# A nanobody against LicR_1, edit by edit

The surface that this nanobody covered on the bacterial protein LicR_1 was built from helices and the loops beside them. It was largely hydrophobic, rich in leucine and valine, with tyrosines, a histidine and several charged side chains set among them. The structures and outcomes described here all came from computer models, and none was checked by experiment.

Target sequence: MLDKYFDASHFRIVEGEIDQQTLFKTLCDQLHEEGFVDAAFLDSVIEREAIVSTLLGDGIALPHALGLLAKKTVVYTVLAPQGIAWGDETAHVIFLLAISKSEYEEAMTIYDIFVTFLRETRHDAPLRMSEFYAI

Starting nanobody: QLQLVETGGGLVKPGGSLRLSCVVSGFPVLLFIMAWVRQAPGKELEWVSSIDQMVVKTYYEDSVKGRFTISTDNAKNTLYLQMSSLKPEDTAVYYCARASDYSPTGEYSHWGQGTQVTVSS

Predicted complex (target, then binder):
Amino acid sequence: MLDKYFDASHFRIVEGEIDQQTLFKTLCDQLHEEGFVDAAFLDSVIEREAIVSTLLGDGIALPHALGLLAKKTVVYTVLAPQGIAWGDETAHVIFLLAISKSEYEEAMTIYDIFVTFLRETRHDAPLRMSEFYAI
Amino acid sequence: QLQLVETGGGLVKPGGSLRLSCVVSGFPVLLFIMAWVRQAPGKELEWVSSIDQMVVKTYYEDSVKGRFTISTDNAKNTLYLQMSSLKPEDTAVYYCARASDYSPTGEYSHWGQGTQVTVSS
Repeated sequence: MLDKYFDASHFRIVEGEIDQQTLFKTLCDQLHEEGFVDAAFLDSVIEREAIVSTLLGDGIALPHALGLLAKKTVVYTVLAPQGIAWGDETAHVIFLLAISKSEYEEAMTIYDIFVTFLRETRHDAPLRMSEFYAI
Repeated sequence: QLQLVETGGGLVKPGGSLRLSCVVSGFPVLLFIMAWVRQAPGKELEWVSSIDQMVVKTYYEDSVKGRFTISTDNAKNTLYLQMSSLKPEDTAVYYCARASDYSPTGEYSHWGQGTQVTVSS
């Protein structure tokens, strides 16, 4: 169940400085080339984040497009040990959500499990996340 | 473990105000359509308001438009209902609920215990 929308080809560890818009472009361009989303997805993610931040109180961000714009569902995971500036705050775990309408209910159930896991293991979450994506 | 806990109900005079809170654990309120649903004594459940943060939209039942405001605090994972200009007909148990689909007035998969709001002279 977890590996249906989460896989190693949609996982990055960012150990240097990168800004939020460069991150969004990098991830969304890959998803567009792979056929998960249309070209409009990037601008929609930027627009959505600018309205109200998707950062949770635990340094976890859940960027997504306005509405359910994906052709196929995938979660792109980024671990940022030094953090990425996110408004006046800092994100350390980023889940970019590309969700199709046909998979909304199932995909959201998987995120419940994943977010709960990260909250319960916050201190070690980046290391344990790497193990989930290892071959 | 999914949990929704409502607080903030009470006794208030007509024209008064209350703010209901729903603290959520086990899922981020950002990703789901969240709703307030109420049940007056002897009546069926009545949808009050919904918020869909995935598309940044709020929805209100006609009788509460302009008086009630639904909102969230994502850092606290909390849903609010600010109620003003309260009327005796607003007397009910108010429930926080999570939608089971992407419809703002559809079915609900999870519910809180409810909080009593009584509007009386």

Residues are numbered sequentially along each chain, without an antibody numbering scheme.

All three binding loops of the nanobody reached the target at the start. In CDR1, P28 rested against target L56, L62 and V115, and L30 against target T54, L62 and H64, while L31 met target L62 and Y111, and F32 met target M108. In CDR2, Q53 made a backbone hydrogen bond to target R48, M54 lay against target H64 and bonded backbone to backbone with target G67, and V56 touched target R48, I51 and L66. In CDR3, R98 formed a salt bridge with target D112, and Y102 leaned on target Y104.

Each trial edited the best design so far, called the template, and was judged against it.

## CDR1 and the helix bearing target D112

Trial 1 swapped in F32Y, and the binder was predicted to bind much like the template. The ring stayed against target M108, and its new hydroxyl made a hydrogen bond to target D112. A polar group must give up bonds to water to form such a bond, which may be why it brought no clear gain. The edit was not kept.

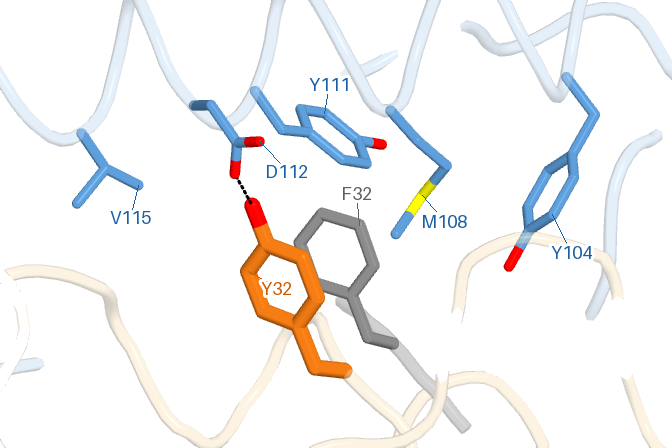
F32Y is shown near target M108, Y111 and D112, with the old side chain in gray, the new one in orange and target residues in blue. Each close-up shows one of several predicted models, with close polar atoms joined by dashes; the text follows the consensus of the predictions, so the two can differ.

In trial 2, with P28I, predicted binding improved. Isoleucine kept proline's contacts with target L56, L62 and V115 and added a backbone hydrogen bond to target D112. Proline has no amide hydrogen to donate, so replacing it plausibly freed the backbone to bond while preserving the hydrophobic fit. Elsewhere, binder L31 gained contact with target D112 and binder V56 with target V52, while binder L30 left target H64 and binder M54 lost its bond to target G67. P28I entered the template.

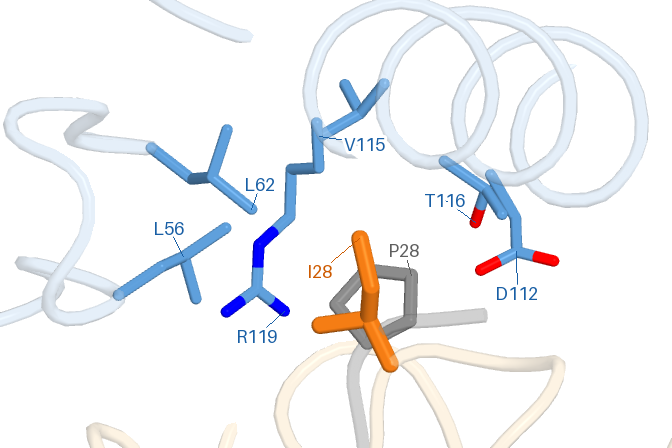
P28I is shown among target L56, L62, D112 and V115.

## CDR2 beside target H64

With M54T, in trial 3, the modelled binder gripped the target less well. Threonine restored the backbone bond to target G67 but gave up the contact with target H64. Methionine's long, flexible side chain can lie along a histidine ring, and a backbone bond apparently could not replace that. Methionine stayed.

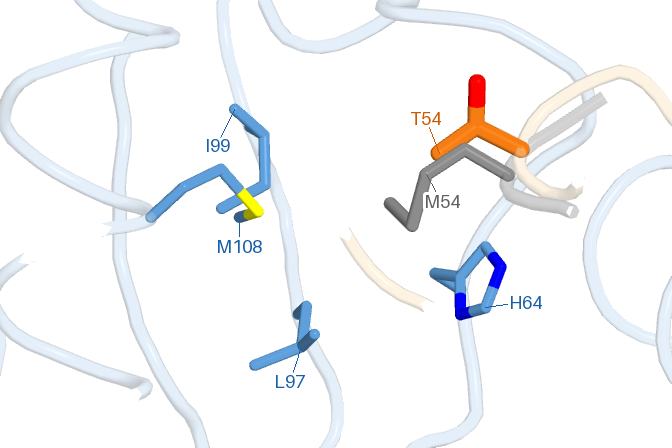
M54T is shown with target H64, L97, I99 and M108.

The prediction for trial 4 was that M54D weakened binding greatly. The variant could not be placed on the target with confidence, so there were no new contacts to read. One possibility is that a short, charged aspartate was costly to bury where methionine had met target H64, close to hydrophobic side chains. The edit was discarded.

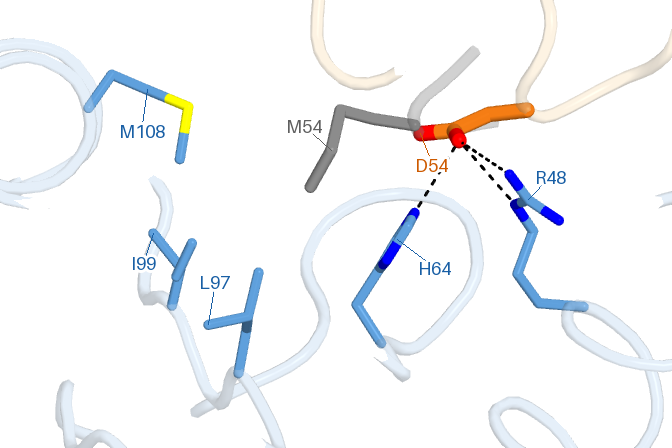
M54D is shown with target R48, H64, L97, I99 and M108.

## The CDR3 and CDR1 contacts

Trial 5 swapped in Y102V and produced a weaker predicted binder. Tyrosine had touched both L68 and Y104 of the target, whereas valine reached only Y104. The broad aromatic ring probably bridged a gap between the target's loop and helix that a small branched side chain could not span. The template kept Y102.

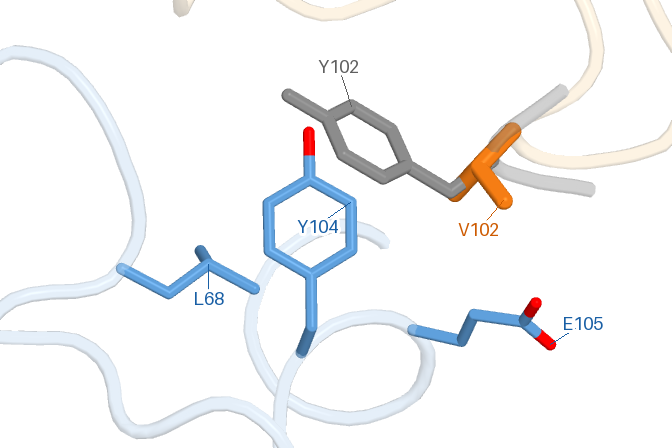
Y102V is shown beside target L68, Y104 and E105.

Under I28M, in trial 6, computed binding suffered. Methionine retained target L56, V115 and the backbone bond to D112, but it lay against D112 and no longer against L62. Binder L30 also lost target T54, although binder I33 gained a backbone bond to target Y104. Both side chains are hydrophobic, so the result suggested that isoleucine's compact, branched shape mattered too. Isoleucine stayed.

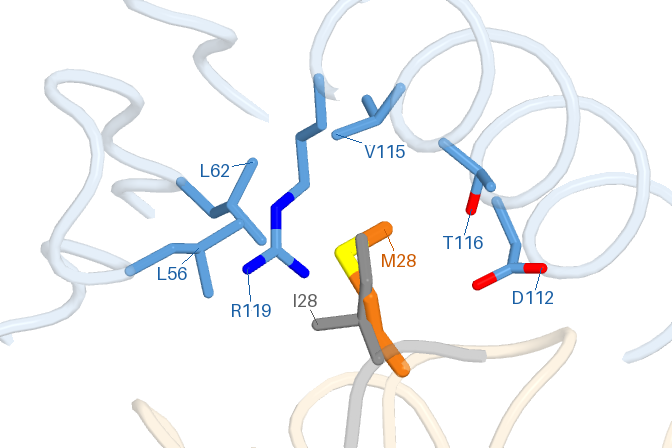
I28M is shown among target L56, L62, D112 and V115.

## The rim near target G67 and E105

With V55E + S100D, in trial 7, the binder was predicted to grip the target better. Binder position 55 only grazed target L66 and G67, before and after. Binder S100 had made no lasting contact, and aspartate there just brushed target E105. Charged residues are generally easy to accommodate at a water-exposed rim, but these faint contacts did not explain the gain, and neither edit was tested alone. Both joined the template.

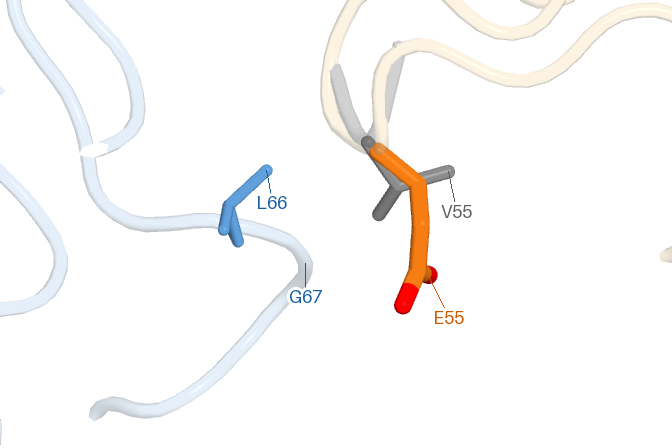
V55E is shown beside target L66 and G67.

## Around target H64 and V115

For trial 8, the expectation from the model was that M54E weakened binding severely. Methionine had rested on target H64, whereas the glutamate variant found no reliable binding arrangement. Glutamate is nearer to methionine in length than aspartate is, so reach alone seemed insufficient when the side chain ended in a charge. The template was unchanged.

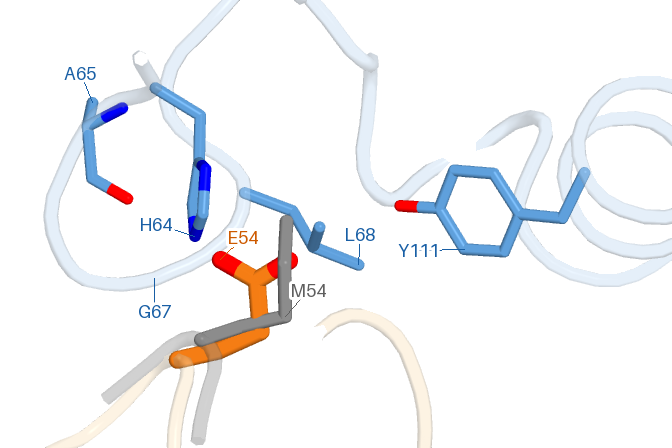
M54E is shown with target H64, A65, G67, L68 and Y111.

Trial 9 swapped in I28K, and the binder ended up far weaker in the prediction. Lysine kept the backbone bond to target D112 and lay against that residue, but it lost target L56 and V115 and brought its positive charge near target R119. Binder L30 also lost target T54, and binder D100 came close to the similarly charged target E105. Lost hydrophobic contact and repulsion probably outweighed any attraction to target D112. The edit was dropped.

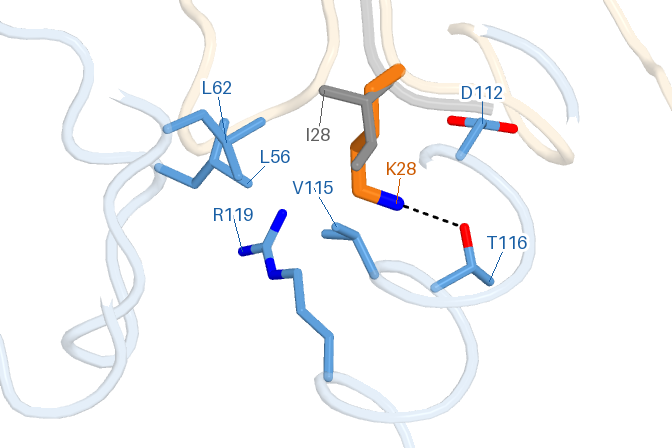
I28K is shown with target L56, D112, V115 and R119.

As for M54G, in trial 10, modelled binding suffered badly. Glycine removed the side chain that had met target H64, and no trustworthy complex emerged. Since glycine is neutral, charge could not account for every loss at this position. Missing bulk, and perhaps a floppier loop, were reasonable suspects. Methionine again stayed.

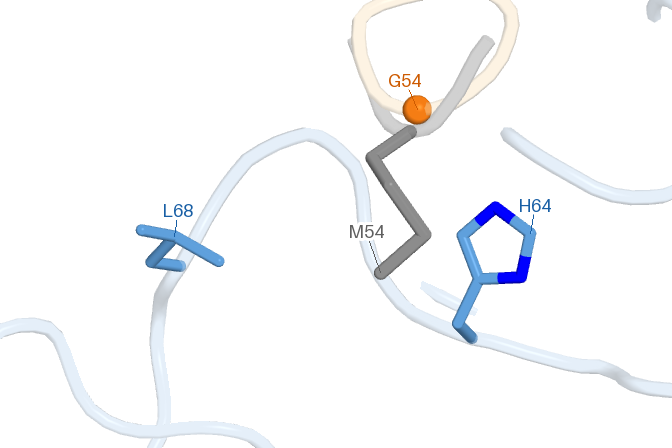
M54G is shown beside target H64 and L68.

## The flanks of the binding loops

With D52N, in trial 11, the binder took a better predicted hold on the target. Neither side chain made a persistent target contact, and the only contact gained was binder E55 settling against target G67. Asparagine keeps roughly the shape of aspartate without the charge, so it may have altered the conformation or electrostatics of CDR2, but the contacts left the cause open. D52N was carried forward.

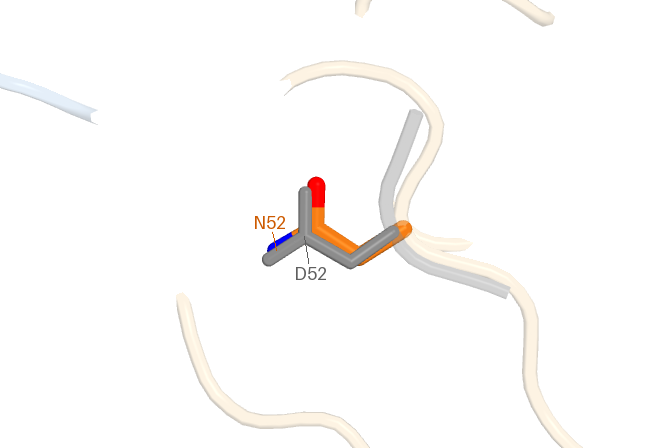
D52N is shown with no target residue close enough to be drawn.

The forecast for trial 12 was that G26D + D100F weakened binding. Binder position 26 remained marginal, skimming target T116 as well as D112. Phenylalanine at binder position 100 lost aspartate's faint contacts with target Y104 and E105, and binder D101 now sat near the negative charge of target E105. That repulsion may have contributed, but the effects of the two edits could not be separated. Neither was kept.

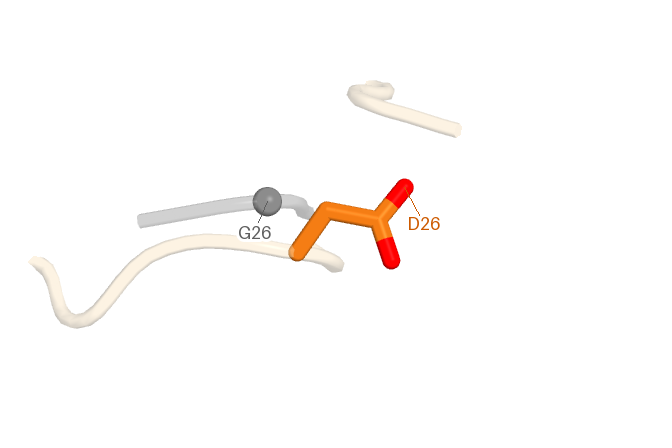
G26D is shown with no target residue near enough to appear.

## Facing target L56 and R48

Trial 13 swapped in I28T + D100F, leaving a much weaker predicted binder. Threonine kept target L56 and the backbone bond to target D112, and added another hydrogen bond to D112, but lost target V115. Binder F100 only skimmed target E105, while binder M54 gained a backbone bond to target H64. The extra hydrogen bonds evidently did not rescue the design. Reduced hydrophobic contact at position 28 was a plausible cause, although D100F may have shared the blame. Both edits were dropped.

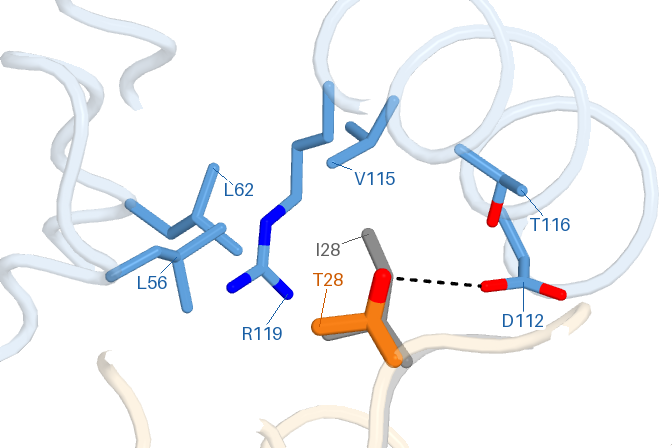
I28T is shown among target L56, L62, D112 and V115.

In the case of V56Y, trial 14, computed binding declined. Valine had fitted against target R48, I51 and V52, and tyrosine held only the latter two. An aromatic ring can stack favorably on arginine, but here that contact disappeared, suggesting that the site suited a compact side chain better. The template retained V56.

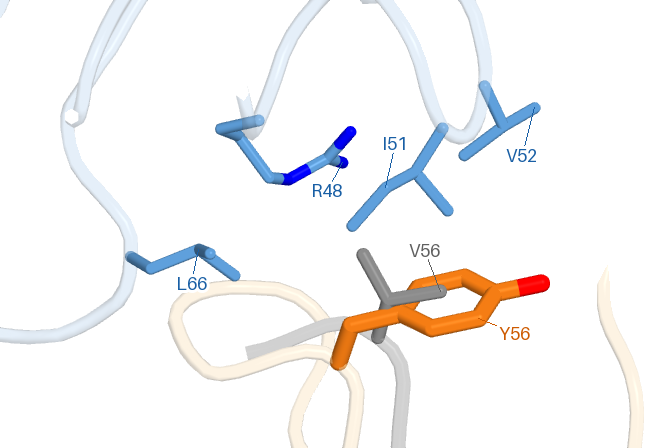
V56Y is shown with target R48, I51, V52 and L66.

## CDR1 along target M108 and D112

With F32Y, tried in trial 15 on the updated template, the predicted grip was about the same. Both rings lay against target M108 and D112, and this time the hydroxyl added no hydrogen bond. Similar outcomes in two backgrounds suggested that the hydroxyl mattered little whether it bonded or not. Phenylalanine remained.

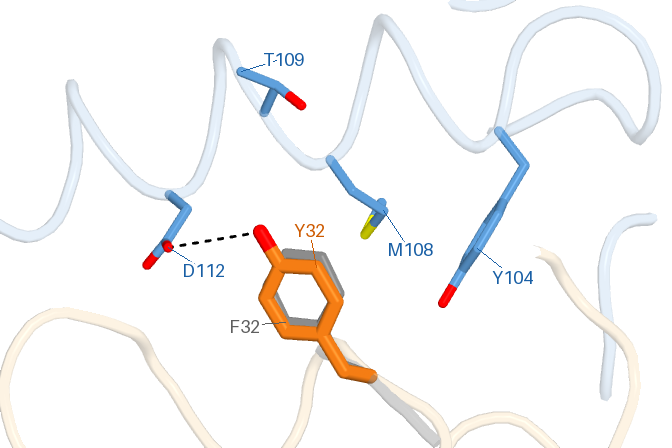
F32Y is shown with target Y104, M108, T109 and D112.

The prediction in trial 16 was that F27N weakened binding sharply. Phenylalanine had only a glancing contact with target D112, yet the variant could not be positioned with any certainty. So slight a contact did not explain the loss. In antibody domains, an aromatic residue at the start of CDR1 often tucks inward and supports the loop, and binder F27 may have done so here. The edit was rejected.

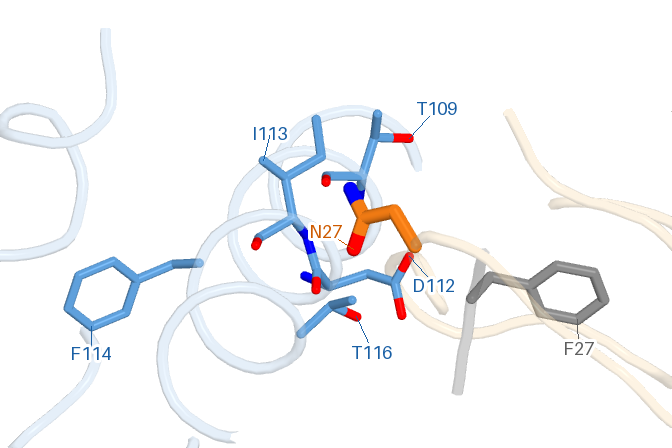
F27N is shown laid onto the template's pose, near target T109, D112, I113 and T116.

Trial 17 swapped in L31F + D101S, and the modelled binder came out far weaker. Phenylalanine kept leucine's contacts with target L62, M108, Y111 and D112 and reached target L97, but the backbone bond to target Y104 vanished. Binder position 101 went from brushing target Y104 and E105 to brushing only E105.

The neighbors shifted as well. Binder L30 traded target T54 for L62, binder M54 gained target Y104 and M108, binder F32 lost target M108, and binder E55 lost target G67. The larger ring may have changed how the loops were seated, although the serine could also have contributed. Neither edit was retained.

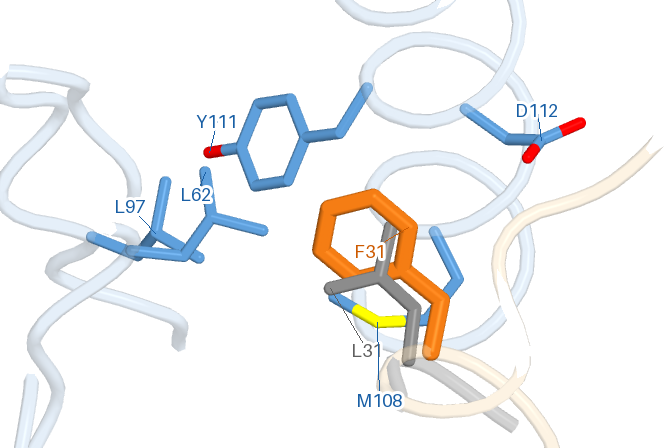
L31F is shown among target L62, L97, M108, Y111 and D112.

## CDR2 and the target loop from H64 to G67

When trial 18 introduced M54S, predicted binding suffered. Like threonine, serine made the backbone bond to target G67 and lost target H64, and here binder L30 also gained target L62. The two small hydroxyl residues did less harm than glycine or the acids, perhaps because they preserved the loop's shape without adding a charge. Neither matched methionine, which stayed.

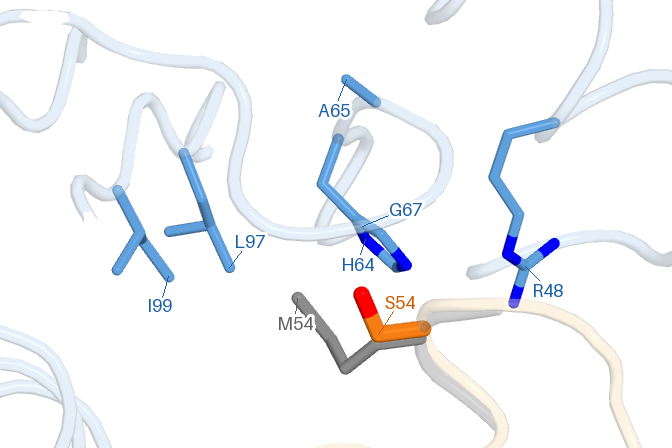
M54S is shown with target R48, H64, A65 and G67.

## The whole interface

The best design was the template established in trial 11, carrying P28I + D52N + V55E + S100D. It was predicted to bind far better than the starting nanobody, and its interface was modelled with moderate confidence.

Final nanobody: QLQLVETGGGLVKPGGSLRLSCVVSGFIVLLFIMAWVRQAPGKELEWVSSINQMEVKTYYEDSVKGRFTISTDNAKNTLYLQMSSLKPEDTAVYYCARADDYSPTGEYSHWGQGTQVTVSS

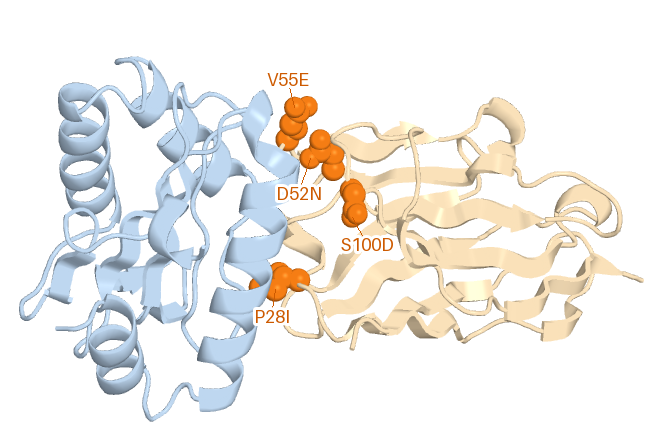
The whole final complex is shown with the target in pale blue, the binder in pale orange and the side chains that differ from the start as orange spheres.

## What the target wanted from a binder

In CDR1, the predictions favored hydrophobic side chains of well-matched shape. Isoleucine was the best residue tried at position 28, where it covered target L56 and V115 while its backbone bonded to target D112. Methionine, lysine and threonine variants all kept that bond yet fared worse, so the bond alone seemed insufficient. Binder L30 lay against target T54 and L56, and binder L31 against target L62, M108, Y111 and D112, with a backbone bond to target Y104. Position 32 accepted either phenylalanine or tyrosine against target M108, and binder F27 was worth preserving despite its slight contact.

In CDR2, the models preferred methionine at position 54, against target H64, over every replacement tried, and valine over tyrosine at position 56, against target R48, I51 and V52. The backbone bond from binder Q53 to target R48 was present at both start and finish. In CDR3, they favored tyrosine over valine at position 102, spanning target L68 and Y104. Away from the main contacts, they favored binder N52 and the pair E55 and D100, for reasons that remained unclear.

The predictions argued most strongly against an acid or glycine at binder position 54, lysine at 28 and asparagine at 27, and against the pairs I28T + D100F and L31F + D101S. Throughout, they favored keeping a well-fitted hydrophobic contact over trading it for an extra hydrogen bond.